A tyrosine on one helix of the target, an ATPase from Sphingomonadales, offers a binder both an aromatic ring and backbone hydrogen bonding. The site stretches from there to the target's N-terminal strand. Every structure and binding effect described here is computed rather than measured.

Target sequence: MRQIALPLDELRGGASSSLIITPSNATAFAGLGSAANWPRHCAILVGPARSGKSLMARYFSGQGGTVIDNAEANSAENLFNAWNRAQESVVPLLLISRWLPADWNIALPDLKSRLGSAMLLEIGAPDDEMVEQLLQKQLADRGAAITMDALSYVKRRIERSYAGIESFARAANAMALAENAPVNLTLVKKVLDA

The starting minibinder, with 82 residues in three helices: QIEGRLIFRYLELIAEFFKAKKIIKENGIEDDEELEKIIDEFADVLENPELSLEEIVKKLEEIFKELNKVVAERLKEVKANQ

Predicted complex (target, then binder):
């Protein structure tokens, strides 16, 4: 099982961390590096919570781009002004959201049309590789290792979301500590039945 | 501290690597000995803790160039046998 991650000590922001890269997120994140080619100098990075969007936004901002996180909660006026500044300055604008722009309830038709022309960079739900690698990493970060038969069992039954993976890893580690037991097939079956 | 240009170039190489692996699988050439060796070289660079991001990117660029060449050659062979 091969893990591909960003080998970035400086991404710590107070902790050594790595961002796991799989087919589910690689293309979206790679698109941040081609801002010169974005239609109308704007891109929208869409992905679930805990997918690494904010971390990658910091690197994008470090390249001189403009970032608006939680764009769906921003005022239409602020988004419209940011759009216009990107056109005038040719400084790329990155909007970040958990939701597709269609779900932002934008009341301003001109803004809705402009955002519809932006480059869409979408992080999907965790694929099989992301589930495996992220679960192993989160358990390892807590001092636990999961057996391969247990990992295979969980992979097929876990909610396929970043939050679901984290919730399971937390619950499995807590049960393993409470029972003084390894994270094996027997234990993970109990965690999933709870 | 880490130059964003290197980070995004790294991500681009990883995305292209995943695309190449998909092409290899879809065309039934995943068992090719030379392709397996090149894929292993790619993985070895990613797993080497002694390499800086700049060194990783440079090595991955060279390896990916070779991978593309061999994939192109093998795809010609697949078409010729159909």
């Amino acid at each position: 099982m091969r893990q591909i991650a960003l080998p970035l000590d400086e991404l710590r922001g107070g902790a050594s961390s790595s961002l796991i890269i799989t087919p589910s997120n690689a293309t979206a994140f790679a698109g941040l590096g081609s801002a010169a080619n974005w239609p109308r100098h704007c891109a929208i990075l869409v992905g679930p919570a805990r997918s690494g969007k904010s971390l990658m936004a910091r690197y994008f901002s470090g390249q001189g781009g403009t970032v608006i996180d939680n764009a769906e909660a921003n005022s239409a006026e602020n988004l419209f002004n940011a759009w216009n500044r990107a056109q005038e300055s040719v400084v790329p604008l990155l909007l970040i959201s958990r939701w597709l722009p269609a779900d932002w309830n934008i009341a301003l038709p001109d803004l809705k049309s402009r955002l519809g022309s932006a480059m869409l960079l979408e992080i999907g739900a965790p694929d099989d590789e992301m589930v495996e690698q992220l679960l192993q990493k989160q358990l390892a970060d807590r001092g636990a290792a999961i057996t391969m038969d247990a990992l295979s069992y969980v992979k097929r039954r876990i909610e396929r979301s970043y939050a679901g993976i984290e919730s399971f890893a937390r619950a499995a580690n807590a049960m393993a500590l409470a029972e003084n037991a390894p994270v094996n097939l027997t234990l993970v079956k109990k965690v999933l039945d709870a | 501290q880490i130059e964003g240009r290197l980070i995004f170039r790294y991500l681009e190489l990883i995305a292209e690597f995943f695309k190449a692996k998909k092409i290899i699988k879809e065309n039934g050439i995943e068992d090719d000995e030379e392709l397996e060796k090149i894929i292993d070289e790619f993985a070895d660079v990613l797993e080497n803790p002694e390499l800086s991001l700049e060194e990783i990117v440079k090595k991955l660029e060279e390896i990916f160039k070779e991978l593309n060449k061999v994939v192109a050659e093998r795809l010609k062979e697949v078409k010729a046998n159909q």

That tyrosine is target Y59. Below, target residues are labelled as such, and all others belong to the binder. Each round modifies the baseline, the best design so far.

In round 1, the I2->Y/F17->E/F18->L variant is predicted to be severely impaired in binding, with no reliable placement on the target. In the baseline, I2 meets target E10, F17 grazes target I4, and F18 nestles among target I4, I21, T22, P23 and A26. Leucine may underfill that pocket, though the three effects cannot be separated.

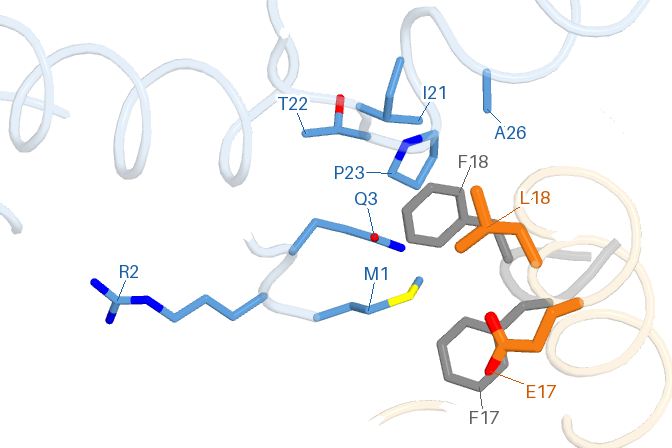
F18->L and F17->E near target I21, T22, P23 and A26, with old side chains gray, new ones orange and target residues blue. The close-ups each come from a single predicted structure, whose polar contacts are dashed; the discussion ignores those that don't recur across predictions.

The I7->S/A43->E variant of round 2 looks, by prediction, like a much worse binder than the baseline. I7 had rested on target L6 and Y59, and A43 on target R2; the new arrangement is uncertain. Small, polar serine plausibly forfeits hydrophobic packing.

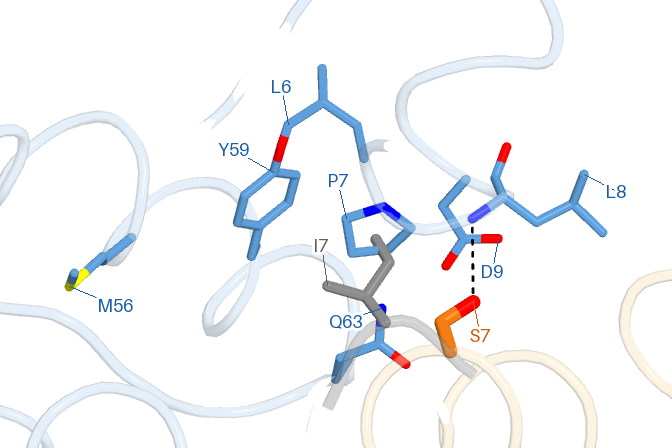
I7->S beside target L6, L8 and Y59.

Swap in Q1->S/K21->Q for round 3 and the design ends up a stronger predicted binder, becoming the baseline. Neither old residue held a lasting contact. S1 now forms a backbone-to-backbone hydrogen bond with target G62, while Q21 brushes target M1. Securing the binder's N-terminus may outweigh packing lost elsewhere against target A5, P7 and I21.

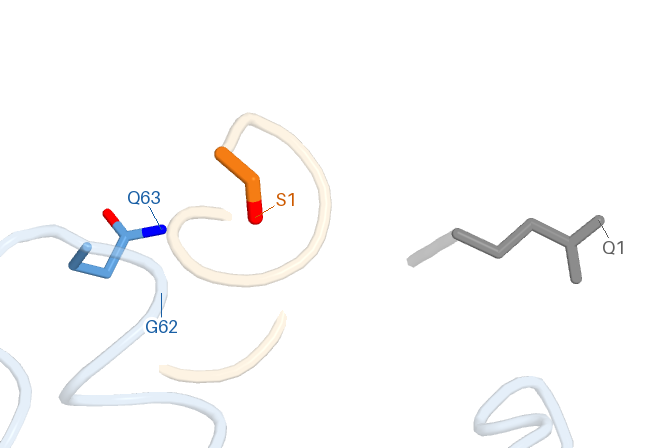
Q1->S near target G62 and Q63, with the old binder laid onto the new pose.

Round 4 brings E3->F, predicted to be far looser than the baseline. E3 lies against target L11, which might seem to invite a hydrophobic replacement, yet the variant finds no dependable binding position. The contacts do not explain why.

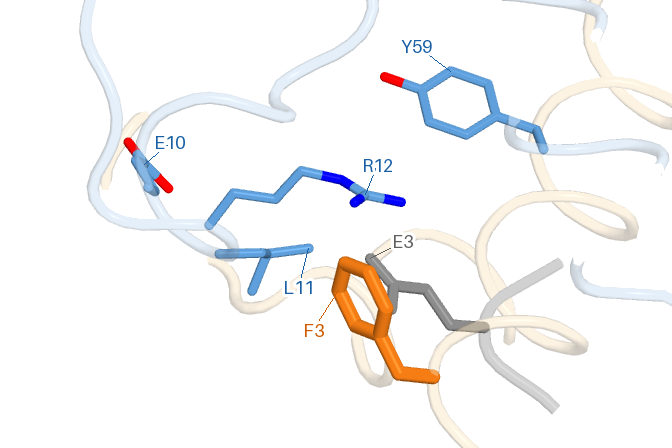
E3->F near target E10, L11 and R12.

In round 5's A15->Y/I39->W/L53->N variant, modelled recognition of the target is far poorer than in the baseline. Where A15 touched only target A26, tyrosine also reaches target T27 and A30. Positions 39 and 53, previously unengaged, meet target M1 and L8 respectively. However, I7 loses target L11, and binder L11 loses target A30, suggesting that added bulk unseats the first helix.

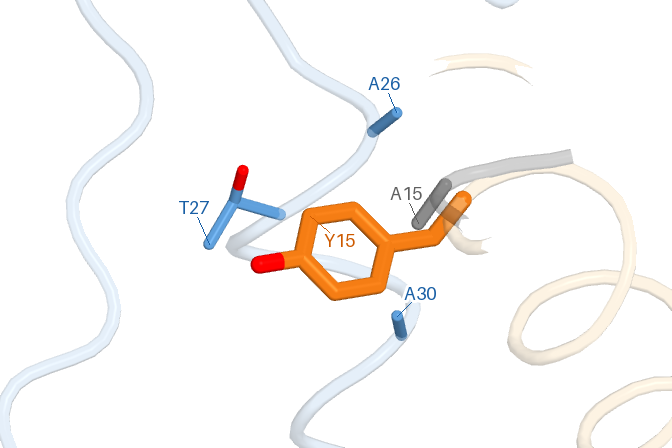
A15->Y against target A26, T27 and A30.

Given G4->S in round 6, predicted binding stays about level, and the baseline stands. Glycine only skimmed target Q63, whereas serine hydrogen-bonds to the backbone of target Y59 and contacts target G62. The bond may merely repay the cost of stripping water from polar groups.

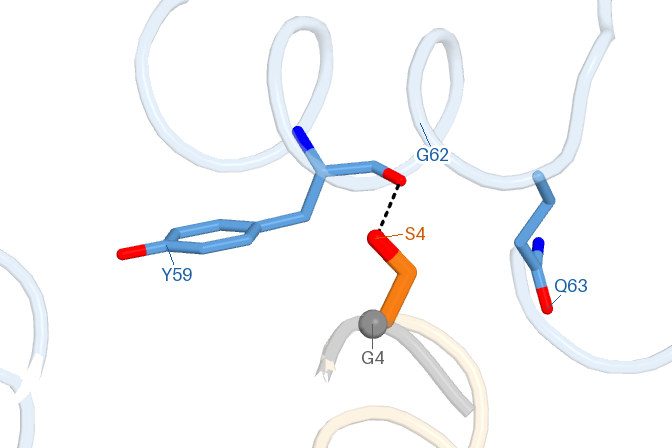
G4->S beside target Y59, G62 and Q63.

As for round 7, the F8->W variant is essentially unchanged in computed binding and is not kept. Tryptophan occupies phenylalanine's place among target L32, G33, M56, Y59 and F60, and hydrogen-bonds to target Q63 where phenylalanine simply packed. This pocket apparently accepts a larger aromatic ring without rewarding it.

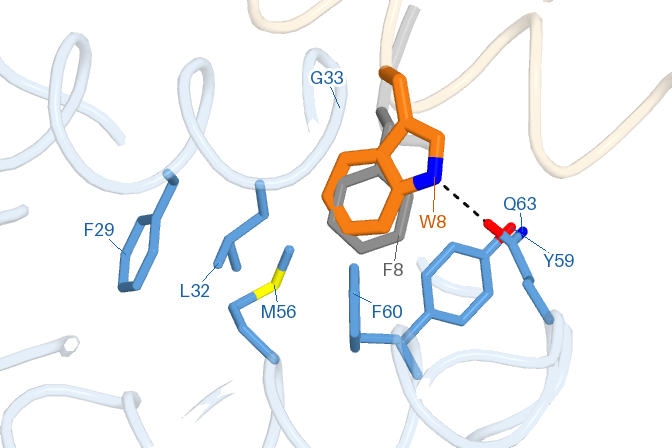
F8->W among target L32, M56, Y59, F60 and Q63.

Round 8's E3->R/G4->H/F18->L variant looks like a far worse binder in the prediction, which yields no trustworthy complex. It reverses a charge beside target L11, adds bulk near target Q63, and removes the ring lying on target I21, T22, P23 and A26. Any of these could matter, though F18->L is shared with round 1.

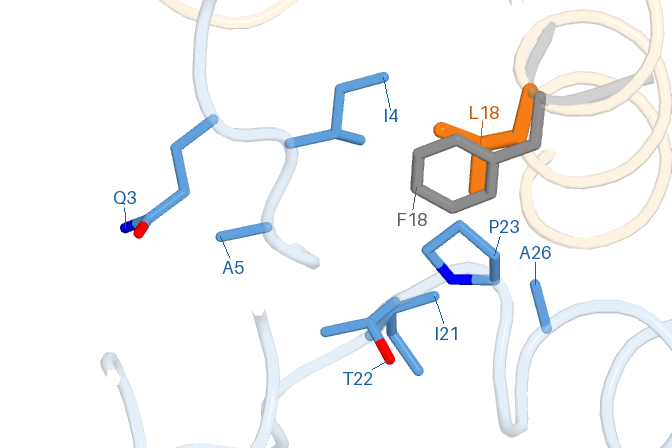
F18->L near target I4, I21, P23 and A26.

With A15->R swapped in for round 9, the binder is predicted to end up much weaker, lacking a well-defined bound position. Alanine's methyl group sits against target A26, probably leaving too little room for a long, charged side chain. Crowding would also fit the tyrosine in round 5.

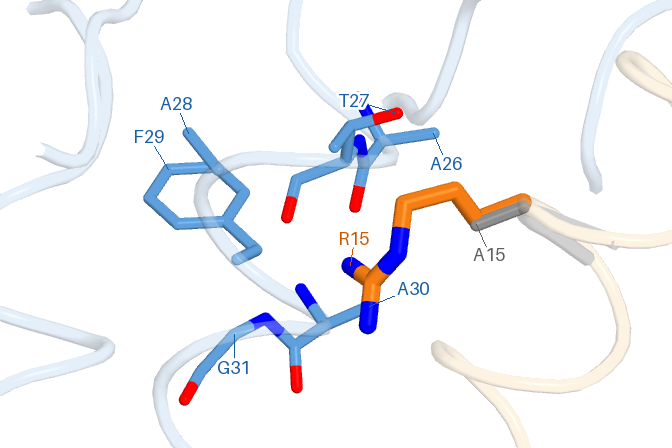
A15->R near target A26, T27 and A30, with the variant laid onto the earlier design's pose.

Round 10 brings G4->S/Y10->I/L46->A, expected to be far tighter than the baseline, which it replaces. S4 again bonds to the backbone of target Y59. I10 settles against target L6, which tyrosine only grazed, and A46 meets target I4, where leucine had no persistent contact. I14, F17 and F18 also gain target I21, I4 and M1 respectively, although contacts with target L11 and A30 lapse. Since G4->S alone was neutral, the smaller side chains may permit a closer fit, perhaps in concert with serine.

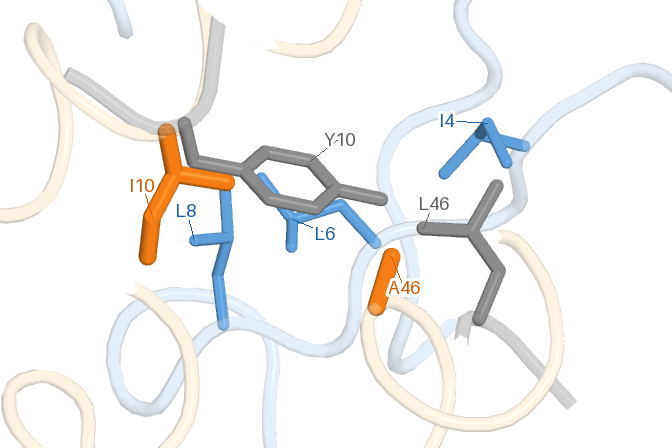
Y10->I and L46->A with target I4, L6 and L8.

In the I7->V/F8->H/D44->S variant of round 11, predicted recognition is much poorer than in the baseline. Valine keeps target Y59 but loses target L8. Histidine hydrogen-bonds to target G33 and Q63 but gives up the rings of target Y59 and F60. Serine abolishes D44's salt bridge with target R2. The new hydrogen bonds seem unable to cover these combined losses.

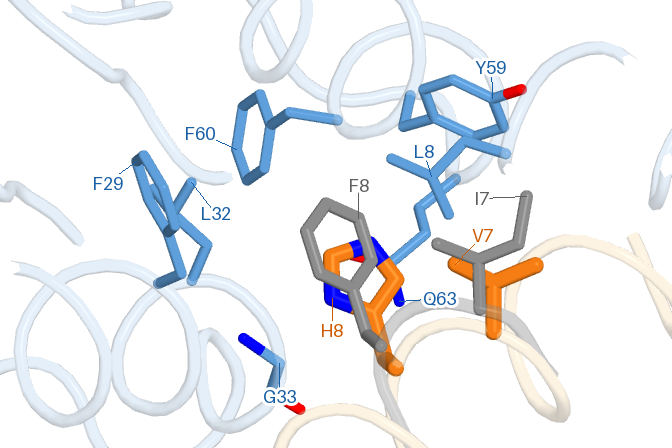
F8->H and I7->V near target L8, G33, Y59, F60 and Q63.

Given A43->E in round 12, computed binding rises, and this variant becomes the baseline. Alanine touched target R2; glutamate instead lies against target I4, presumably through its methylene groups, with no salt bridge evident. F18 gains target R2 and I4, while F17 leaves target I4, and F18 and Q21 leave target M1. This points to I7->S as the likelier liability in round 2, although the background differed.

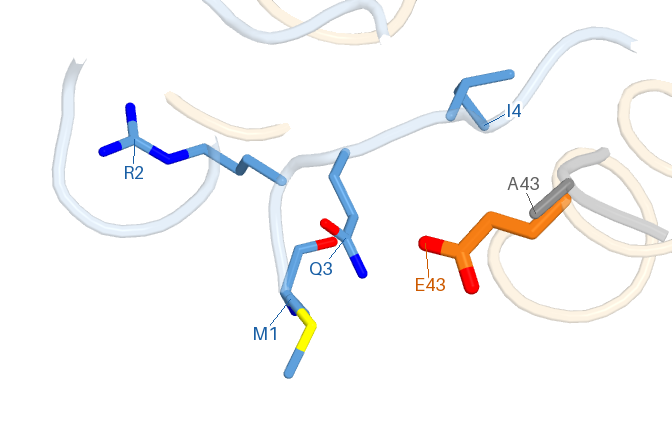
A43->E beside target R2, Q3 and I4.

In round 13, the L11->V/E12->L/F18->L variant is greatly impaired in modelled binding and cannot be placed with confidence. Binder L11 had reached target I21, F29 and M56, E12 had skimmed target A30, and F18 had bridged the target's N-terminal segment and the region around target P23. Shrinking two central hydrophobic residues probably leaves gaps.

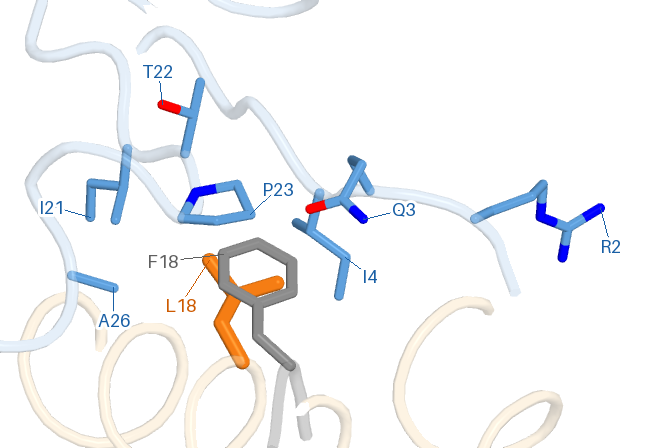
F18->L among target R2, I4, I21, P23 and A26.

The I7->L/F8->A/E47->I variant of round 14 looks like a far weaker predicted binder than the baseline, and its docking is unresolved. It reshapes the side chain touching target L8 and Y59, deletes the ring beside target F60, and replaces a glutamate hydrogen-bonded to the backbone of target A5. An emptied aromatic pocket is a plausible cause, but is not tested alone.

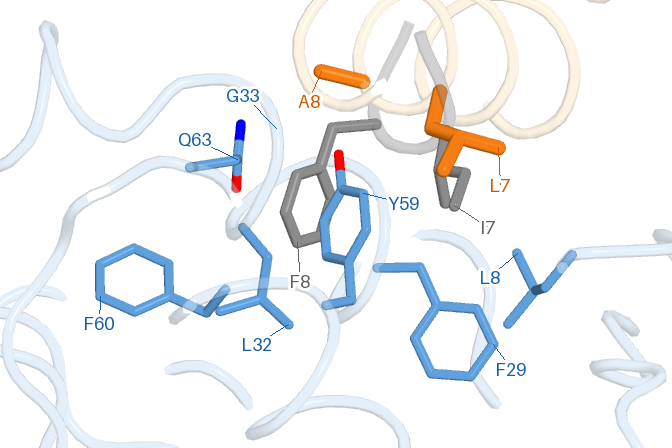
F8->A and I7->L near target L8, L32, Y59 and F60.

Swap in E12->G/A72->P for round 15 and the design is expected to bind much like the baseline, which is retained. Position 12 still just brushes target A30, and position 72 stays out of the interface. Both new residues tend to destabilize helices, but no binding penalty appears in the prediction.

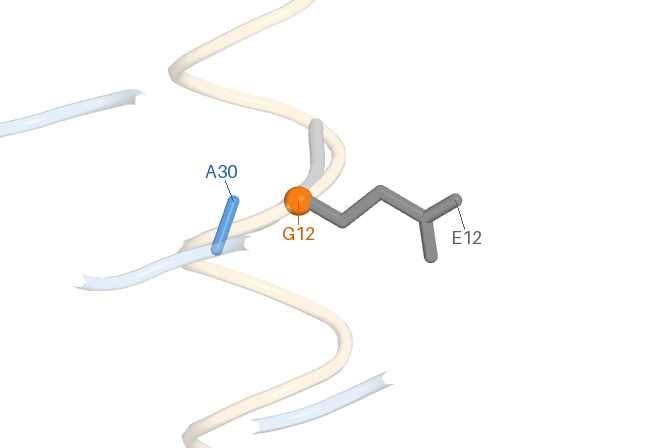
E12->G beside target A30.

Round 16 brings E12->V/A46->V, predicted to be much looser than the baseline. V12 trades a glancing contact with target A30 for target F29 and G33, while V46 remains on target I4. F8 and L11 gain packing, but the hydrogen bonds from S1 to target G62 and from S4 to target Y59 disappear. One or both branched side chains may shift the binder off these anchors.

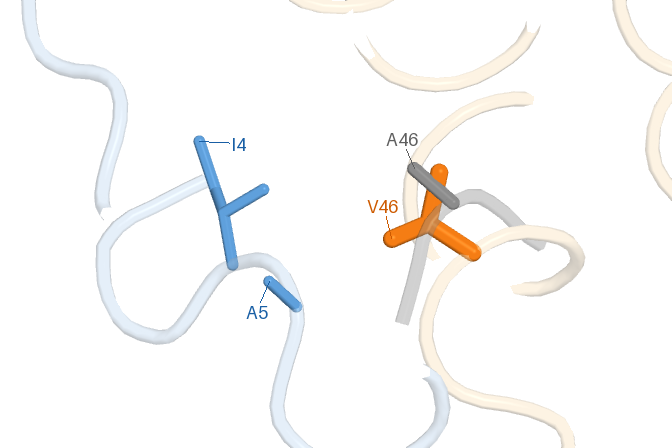
A46->V beside target I4 and A5.

The best design is therefore that of round 12, predicted to bind far better than the start. It carries Q1->S/G4->S/Y10->I/K21->Q/A43->E/L46->A.

Final sequence: SIESRLIFRILELIAEFFKAQKIIKENGIEDDEELEKIIDEFEDVAENPELSLEEIVKKLEEIFKELNKVVAERLKEVKANQ

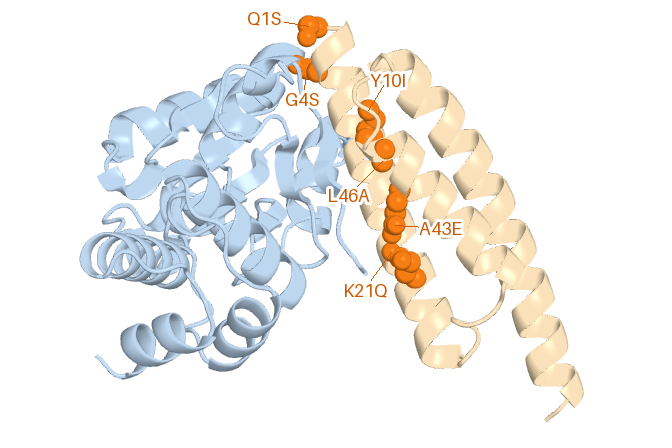
The final complex, with the target pale blue, the binder pale orange and side chains that differ from the start as orange spheres.

The predictions favor a first helix with a hydrophobic face and two aromatic anchors. Position 8 takes phenylalanine or tryptophan against target Y59 and F60, and position 18 takes phenylalanine around target I21 and P23. Aliphatic I7, I10, L11 and I14 complete the face, with a small alanine at 15 opposite target A26. S1 and S4 hydrogen-bond to the target backbone at one end, while E43, a compact A46 and E47 on the second helix cover target I4 and A5.

The predictions disfavor bulk at 15 and phenylalanine at 3. Shrinking 7, 8, 11 or 18, or enlarging 46, also looks unfavorable, though that evidence comes from combined substitutions. Extra contacts alone do not ensure better predicted binding, especially when they displace existing ones.